# Mutating a minibinder against a bacterial Lcl C-terminal domain-containing protein

The target is a bacterial Lcl C-terminal domain-containing protein.

Target sequence: MKKIMLLCMGLFLTACAPNHSFVFLDQTAVDQGTGLVWSKNANLPGKPLLWKADDNVYSFVQKLNSDNYAGYADWRVPTKDEMAELIAYAKSLGYDKNKLETWPFQKLRQLGFIDVRDYDYWTSTRRSPEELWVADLASGQILPKSEAKPYYLWPVRGGNRSK

Starting binder sequence: QLSEEEEDREFFEYLARAREEFREMAAAERARQPGLGEEEEEEFERREDKENFEYLRKAIEEYQEIKAQQ

Structure prediction before any mutation:
């Protein structure tokens, strides 16, 4: 009955990684462990976007929602914590900084995500009036960056995390 | 003897310069390619992605050579 819990206990504690179980569909990847649904294409805009300005992150997300992309109308920018968890999961699959094929963006490509960029991605978590936290899928680092520079957008929806 | 965290910071700081250099080179090259058709644009993007991967791999190797000489 509760074999999953016993297996985790039998793997000596810290080997019990966060439960992630991706189901890849036509346009989305459903993470059954978190209840999040990610766009399968990690670069839907095809280019970095500015946070504010013409042709920006907000307008792109609003377009996805008005179009009911993949059947959803509640797409958003992932939070800092959501990106951090995704990166931690990617690293849990066998990370070695000296082996490029094990870096977060490569692990995510190997899982089945499309067009995962090896550079900075927006999060919705603000650090200051002029900075948001940005997640680098190459290094796995999440650092505050100016909102005045363009970064990649990976839409997500669902889950129960606060913005 | 650096801590693991300090070693990682030094590593990615080294790579940041190389990563930025590639993005600058790629942007300049793309600026010289106006008016590409859809098929030509897709092929250009695939080539650019492959070149980025190779550039990053070489930068990692260069860093490893530098550290091996210390």
């Amino acid at each position: 009955m509760k074999k999953i819990m016993l297996l985790c206990m039998g793997l000596f504690l810290t080997a019990c990684a966060p439960n992630h179980s991706f189901v890849f569909l036509d346009q989305t990847a459903v993470d059954q462990g978190t209840g999040l649904v990610w766009s399968k294409n990690a670069n839907l805009p095809g280019k970095p976007l500015l946070w504010k300005a013409d042709d920006n992150v907000y307008s792109f997300v609003q377009k996805l929602n008005s179009d009911n992309y993949a059947g959803y109308a509640d797409w958003r920018v992932p939070t800092k914590d959501e990106m951090a968890e995704l990166i931690a999961y990617a690293k849990s699959l066998g990370y070695d900084k000296n082996k490029l094929e094990t870096w977060p963006f490569q692990k995510l490509r190997q899982l089945g995500f499309i067009d995962v960029r090896d550079y900075d991605y927006w999060t919705s978590t603000r650090r200051s009036p002029e900075e948001l936290w940005v997640a680098d899928l190459a290094s796995g680092q999440i650092l505050p960056k100016s909102e005045a520079k363009p970064y990649y957008l990976w839409p997500v929806r669902g889950g129960n995390r606060s913005k | 003897q650096l801590s693991e965290e300090e070693e990682d910071r030094e590593f990615f700081e080294y790579l940041a310069r190389a990563r930025e250099e590639f993005r600058e080179m790629a942007a300049a090259e793309r600026a010289r390619q106006p008016g590409l058709g859809e098929e030509e644009e897709e092929e250009f993007e695939r080539r650019e992605d492959k070149e980025n991967f190779e550039y990053l791999r070489k930068a990692i190797e260069e860093y490893q050579e530098i550290k091996a000489q210390q």

All structures and outcomes described here are predictions from computer models, with no experimental testing behind them.

## Helix 1 and the N-terminus

The first variant is Phe12Met, in the binder's first helix, where the phenyl ring rests against the target's Trp103 and Ser139. Predicted affinity is lower, so the starting design stays. Methionine still reaches Ser139 but misses Trp103, and the binder's Asp8 stops packing against target Lys97. A flexible, narrow chain probably cannot replace the broad ring surface that faces the tryptophan.

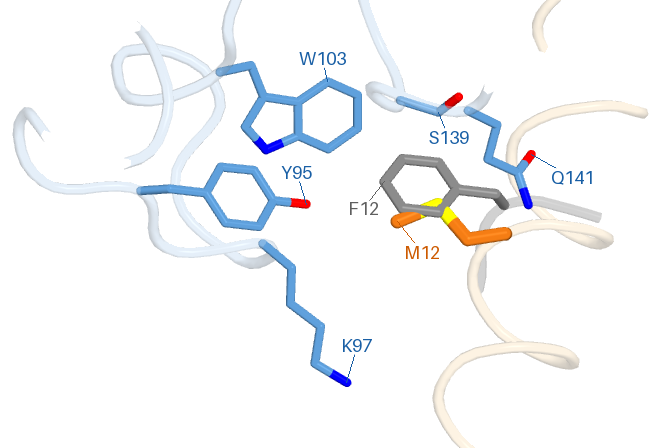
Phe12Met near target Lys97, Trp103 and Ser139, with the old side chain in gray, the new one in orange and target residues in blue. In every panel, a dashed line is a polar contact in that particular model; the description keeps to bonds found in a majority of the models.

Arg19Lys changes a binder residue that hydrogen-bonds to the backbone of target Asp118, lies against Tyr119 and forms a salt bridge with Asp136. This variant is inferior by the score. Lysine keeps only the salt bridge, and a new one between binder Arg57 and target Glu101 does not compensate. Positive charge alone seems insufficient: arginine's flat guanidinium group can donate hydrogen bonds in several directions at once.

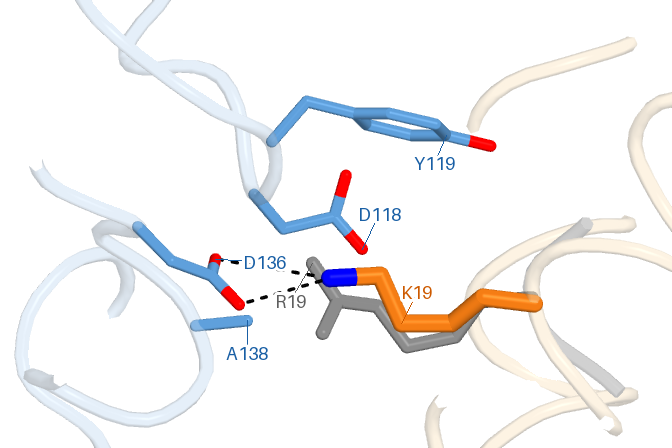
Arg19Lys beside target Asp118, Tyr119 and Asp136.

Arg19Tyr + Asp49Asn alters that same arginine along with a helix 2 aspartate that pairs with the target's Arg109 and Arg117. Predicted binding is greatly reduced, and the model cannot place the binder reliably. Removing a charged partner for the target from each helix is a plausible cause, though the two effects cannot be separated.

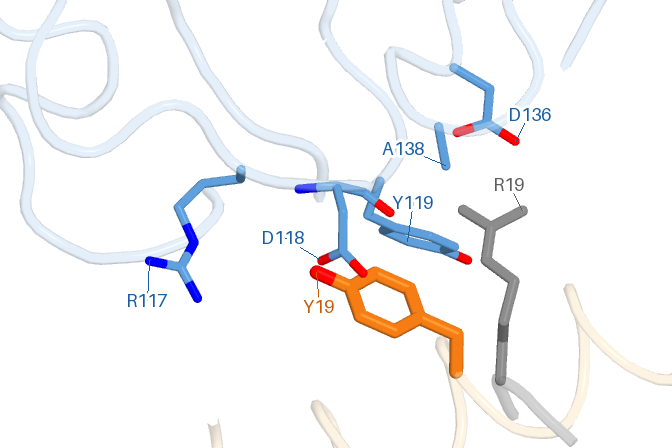
Arg19Tyr laid onto the earlier design's pose, near target Asp118, Tyr119 and Asp136.

In Phe12Tyr + Arg57Asp, the ring facing target Trp103 and Ser139 gains a hydroxyl, and an arginine that only grazes target Leu100 and Glu101 becomes acidic. Predicted affinity is far lower, with no trustworthy arrangement of the complex. The hydroxyl may be hard to accommodate, or the aspartate may repel Glu101, but both ideas are guesses.

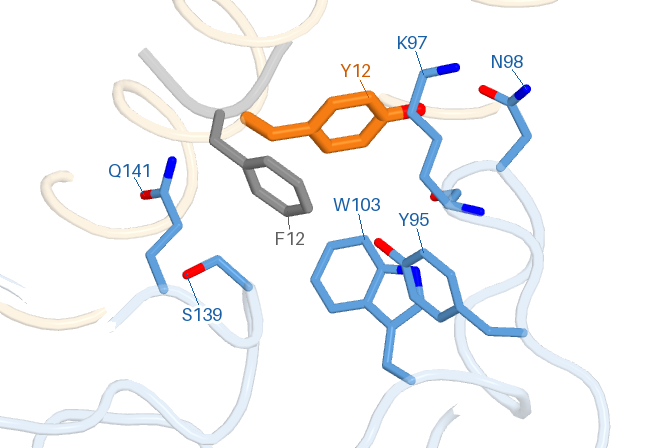
Phe12Tyr superimposed on the earlier design's pose, near target Lys97, Trp103 and Ser139.

Ser3Thr falls in the binder's N-terminal loop, where serine has no stable contact with the target. Predicted binding is essentially unchanged. Threonine makes none either, which likely explains why the extra methyl group matters so little. The starting sequence remains the best design so far.

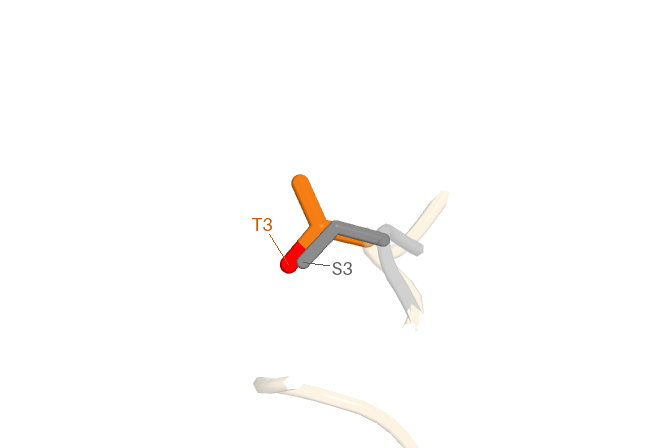
Ser3Thr, with no target residue close enough to be drawn.

## Across the two helices

Arg19Gln + Phe53Val replaces the arginine that engages target Asp118, Tyr119 and Asp136, plus a helix 2 ring that sits against target Leu100 and Gln106. The pair is inferior by the score. Glutamine preserves the hydrogen bond to the Asp118 backbone but loses the salt bridge and the Tyr119 contact, while valine touches Phe105 in place of Leu100 and Gln106. Either change could be responsible, although lost charge at 19 and short reach at 53 both look unhelpful.

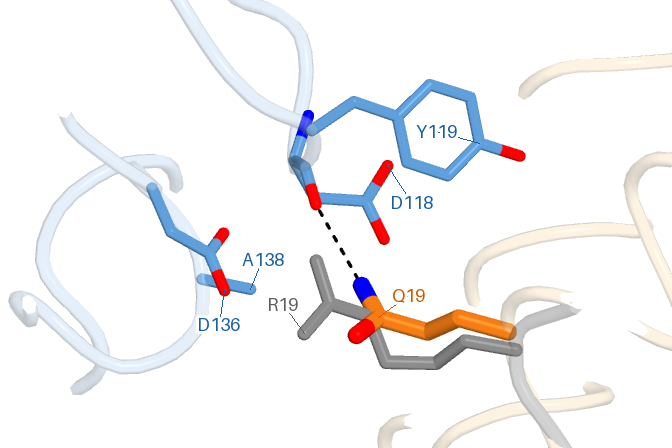
Arg19Gln near target Asp118, Tyr119 and Asp136.

Next is Phe11Tyr + Ile60His. The binder's Phe11 lies against target Lys97 and Trp103, and its Ile60 nestles among target Asn98, Leu100 and Trp103. Predicted affinity drops sharply, and the binder's position becomes uncertain. Both mutations bring polar atoms to the surface around Trp103, which may prefer nonpolar neighbors, but this variant cannot show which matters more.

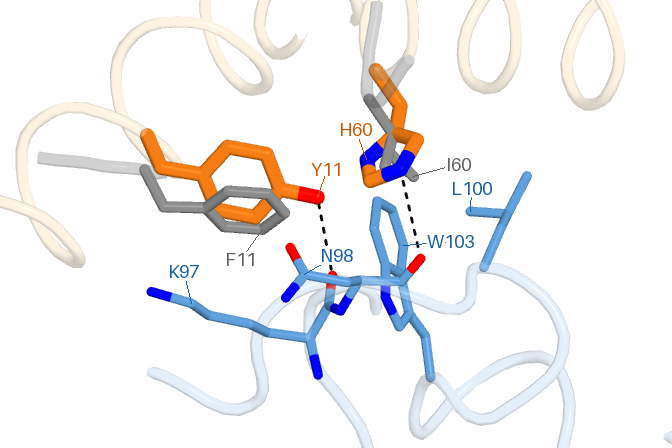
Ile60His and Phe11Tyr around target Lys97, Asn98, Leu100 and Trp103.

## Helix 2 opposite target Leu100

Phe53Tyr + Arg57Lys modifies the ring against target Leu100 and Gln106 and the arginine that skims Leu100 and Glu101. By the score, the variant is about level with the starting design, which is kept. Tyrosine has the same partners as phenylalanine, and lysine brushes Leu100. The binder's Asp49 loses its salt bridge to target Arg109 and comes near the like-charged Asp115 at no evident net cost, perhaps because the ring packing survives.

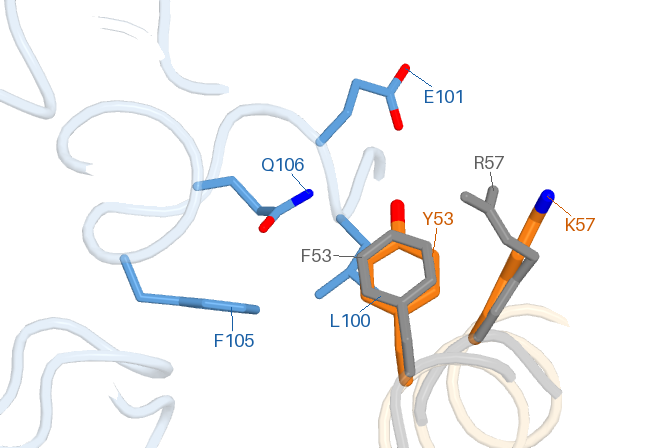
Phe53Tyr and Arg57Lys near target Leu100, Glu101, Phe105 and Gln106.

Asn52Gln + Phe53Tyr combines the same ring substitution with a longer amide at a position that hydrogen-bonds to target Asp118. Here predicted binding is reduced. Tyrosine keeps its partners, adds Phe105 and hydrogen-bonds to Gln106, but Gln52 makes only glancing contact with Asp118. The bridge from binder Asp49 to target Arg109 is again missing. Since the previous variant tolerates both tyrosine and that missing bridge, suspicion falls on glutamine, whose extra methylene may misplace the amide.

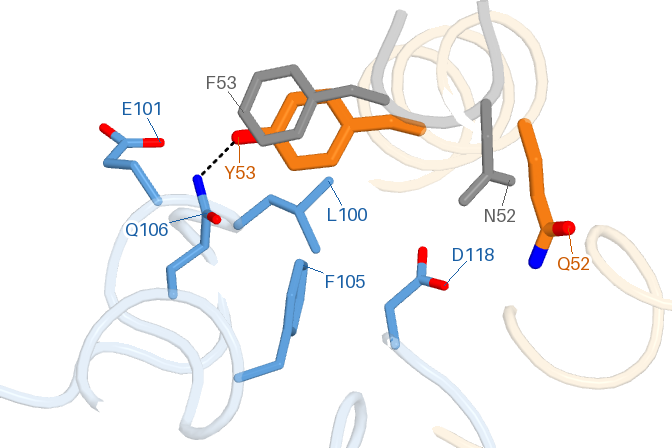
Phe53Tyr and Asn52Gln with target Leu100, Phe105, Gln106 and Asp118.

## Around target Lys97, Asn98 and Trp103

Leu15Met + Gln64Asn changes a helix 1 leucine that touches target Trp103 and a helix 2 glutamine that hydrogen-bonds to target Asn98. Predicted affinity is higher, making this the best design so far, and both mutations are carried forward. Met15 still meets Trp103 and Asn64 still bonds to Asn98, so the contacts do not explain the gain. Methionine might fit the indole more closely, or the shorter amide might give up less freedom in the complex, but neither mutation is tried alone.

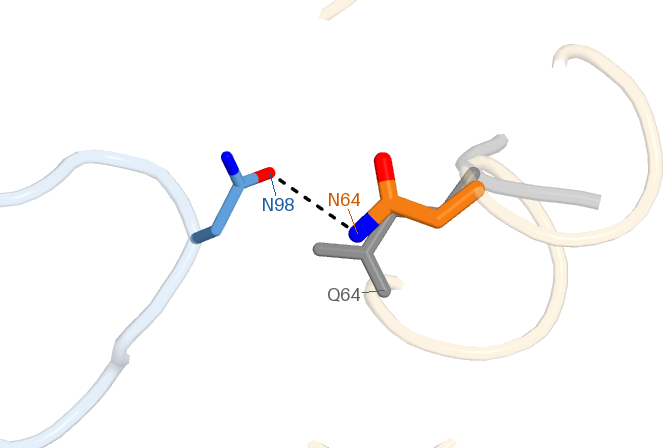
Gln64Asn next to target Asn98.

On that background comes Phe11Tyr + Arg19Glu. Phe11 contacts target Lys97 and Trp103, while Arg19 holds the target's Asp118 backbone and Asp136 and now leans on Ala138. The result is far inferior by the score. Tyr11 hydrogen-bonds to the Lys97 backbone but leaves Trp103, and binder Asp8 loses its packing against Lys97. Glu19 touches Tyr119, but gives up arginine's polar bonds and puts a negative charge near Asp136. That repulsion is a likely contributor, in line with the other substitutions at 19.

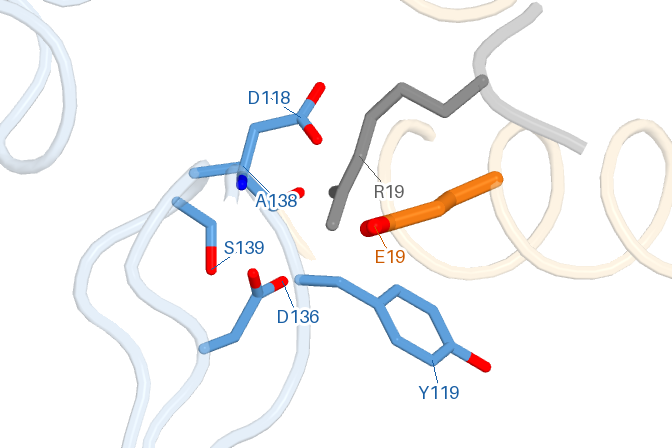
Arg19Glu near target Asp118, Tyr119, Asp136 and Ala138.

Phe11Tyr + Asn64Ser again adds a hydroxyl to the ring beside target Lys97 and Trp103, and shortens the residue that hydrogen-bonds to target Asn98. Predicted binding is reduced relative to the best design so far. Tyr11 keeps both neighbors and bonds to the Lys97 backbone, whereas Ser64 has no lasting contact, probably because it is too short. Losing the Asn98 bond may explain the decline, but every variant containing Tyr11 fares worse, so the tyrosine cannot be cleared.

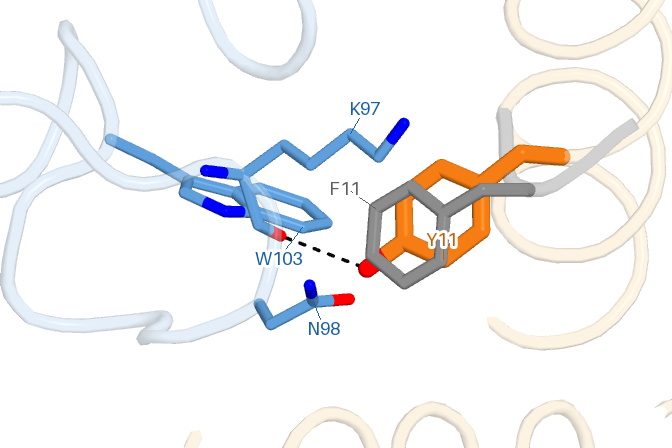
Phe11Tyr beside target Lys97, Asn98 and Trp103.

## Position 53 and target Leu100

Phe53Leu swaps the ring lying against target Leu100 and Gln106 for a branched aliphatic side chain. This variant is superior by the score and becomes the best design so far, keeping Met15 and Asn64. Leucine sits against Leu100 and Phe105, and the binder's Arg57 now settles onto Leu100 too. With only one mutation, the gain belongs to Leu53. It may fit this hydrophobic patch more snugly than either aromatic ring, while retaining the Leu100 contact that valine misses.

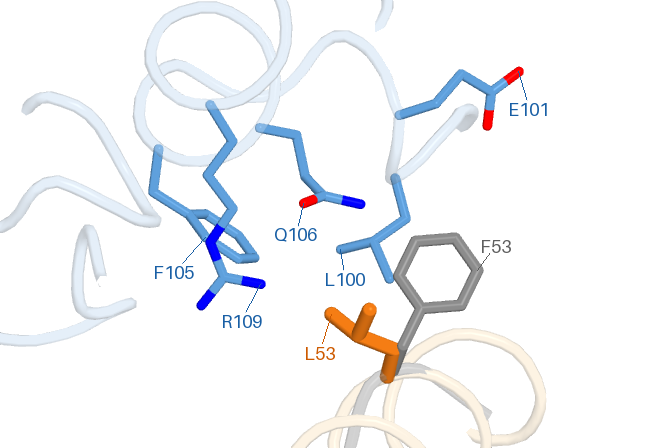
Phe53Leu among target Leu100, Phe105 and Gln106.

## The binder's periphery and position 57

Glu10Leu + Arg47Gln removes a charge from each helix, at positions with no persistent target contact. Predicted affinity stays about the same, and the pair is not adopted. Neither new residue engages the target, so these charges appear to contribute little to the interface.

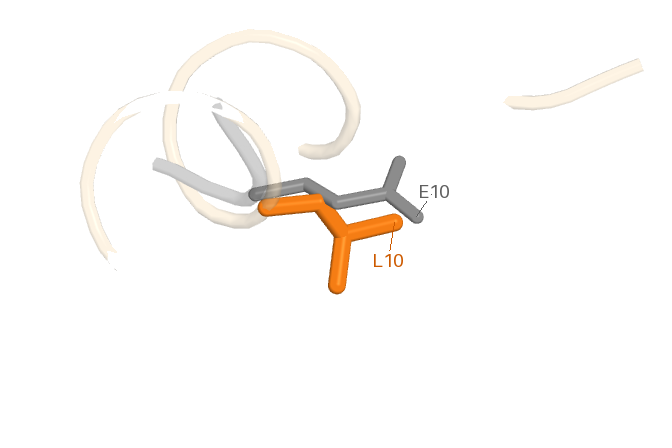
Glu10Leu, with no target residue near enough to show.

Gln33His + Arg57Lys alters a loop residue that stays clear of the target and the arginine that now rests on target Leu100. The score does not distinguish it from the best design so far. His33 makes no steady contact and Lys57 only grazes Leu100, suggesting that arginine's packing there is worth little.

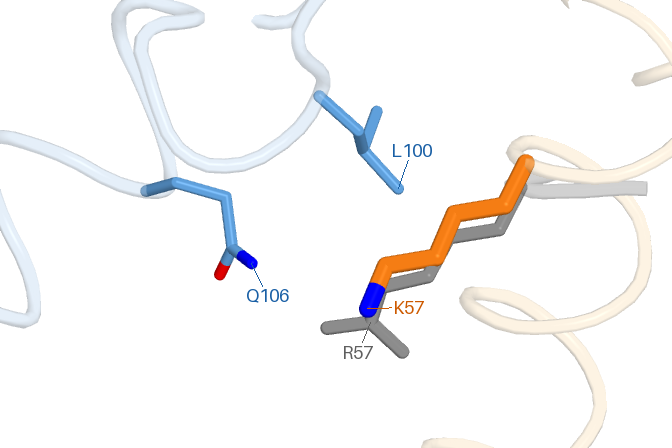
Arg57Lys near target Leu100 and Gln106.

Phe44Leu trims a helix 2 side chain that has no consistent partner on the target. Predicted binding is effectively unchanged, and Phe44 stays. Leucine also lies outside the interface, and is presumably hydrophobic enough to serve any role the ring has within the binder.

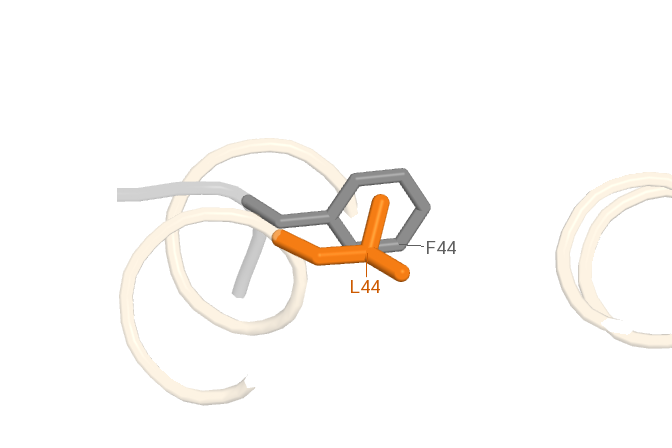
Phe44Leu, with no target residue within drawing range.

Glu51Asp + Arg57Lys shortens an acidic residue with no regular target contact and again replaces the arginine on target Leu100. Predicted affinity is comparable, so the best design so far stands. Asp51 finds no partner and Lys57 again just brushes Leu100. Both mutations conserve charge, and position 57 seems to accept either basic residue.

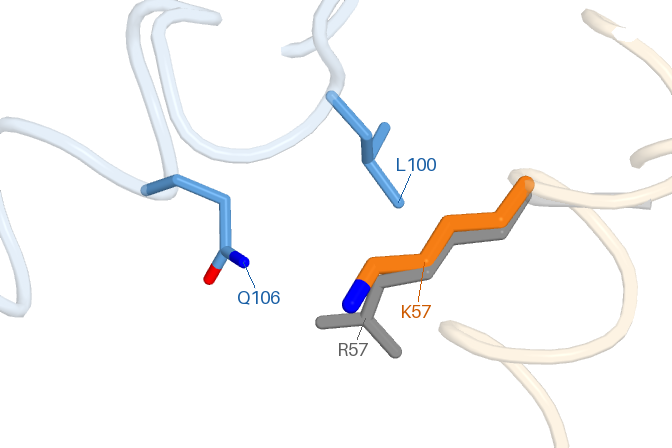
Arg57Lys from the variant with Glu51Asp, beside target Leu100 and Gln106.

## The two sides of target Trp103

Phe12His + Ile60Ser changes a ring now touching target Lys97, Trp103 and Ser139, and the isoleucine that contacts target Asn98, Leu100 and Trp103. This combination is inferior by the score. His12 lies against Ser139 and Gln141, away from Trp103, and Ser60 has no stable contact. Stripping nonpolar cover from the tryptophan is the likely cost, though its division between the mutations is unknown.

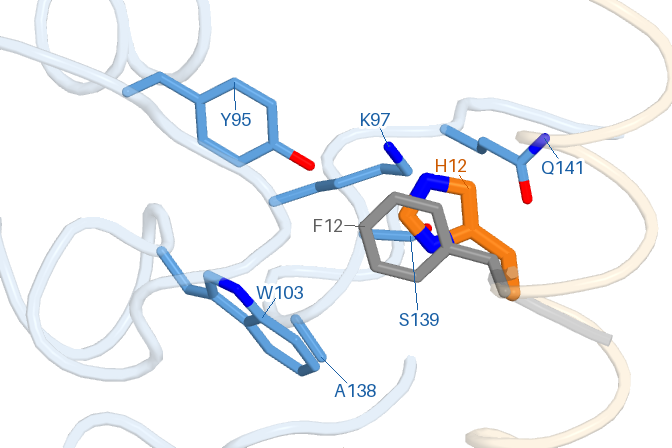
Phe12His near target Lys97, Trp103, Ser139 and Gln141.

## What this target wants from a binder

The best design overall is the starting binder with Leu15Met + Phe53Leu + Gln64Asn. Its predicted affinity is much higher than the start's, and its interface is modelled with confidence.

Final binder sequence: QLSEEEEDREFFEYMARAREEFREMAAAERARQPGLGEEEEEEFERREDKENLEYLRKAIEEYNEIKAQQ

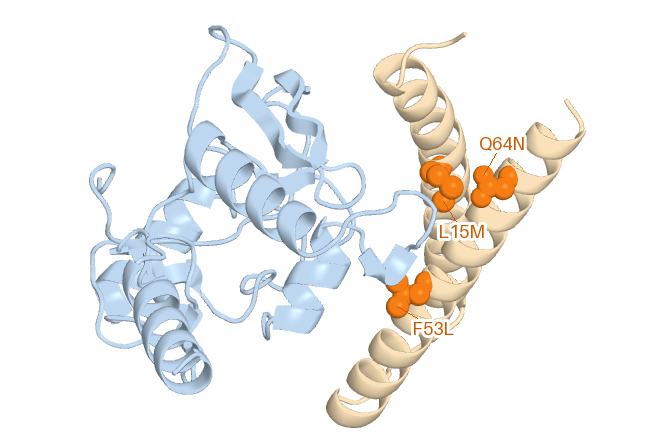
The whole final complex, with the target in pale blue, the binder in pale orange and side chains that differ from the start as orange spheres.

The predictions favor nonpolar side chains around the target's Trp103, Leu100 and Phe105. Binder Phe11, Phe12, Met15 and Ile60 surround the tryptophan, while Leu53, Leu56 and Ile60 cover Leu100, with Leu53 also reaching Phe105. Phenylalanine at 12 and leucine at 53 have the support of single mutations. Every variant with a more polar residue at 11, 12 or 60 does worse, although each carries another mutation.

Among the binder's polar positions, the predictions favor arginine at 19, where it joins the target's Asp118 backbone to Asp136 and even lysine falls short. Asparagine appears to suit 52, facing target Asp118, and 64, facing target Asn98, though that evidence comes from paired mutations. Binder Asp8 and Asp49 pair with target Lys97 and Arg109, and binder Arg23 rests on target Tyr119, but their individual importance is untested.

The changes to avoid, by these predictions, are replacing Arg19, especially with an acid, thinning the nonpolar cover on target Trp103, and shortening residue 64 until it cannot reach target Asn98. Lysine is tolerated at 57, and the substitutions tried at 3, 10, 33, 44, 47 and 51, all outside the interface, leave predicted binding about the same.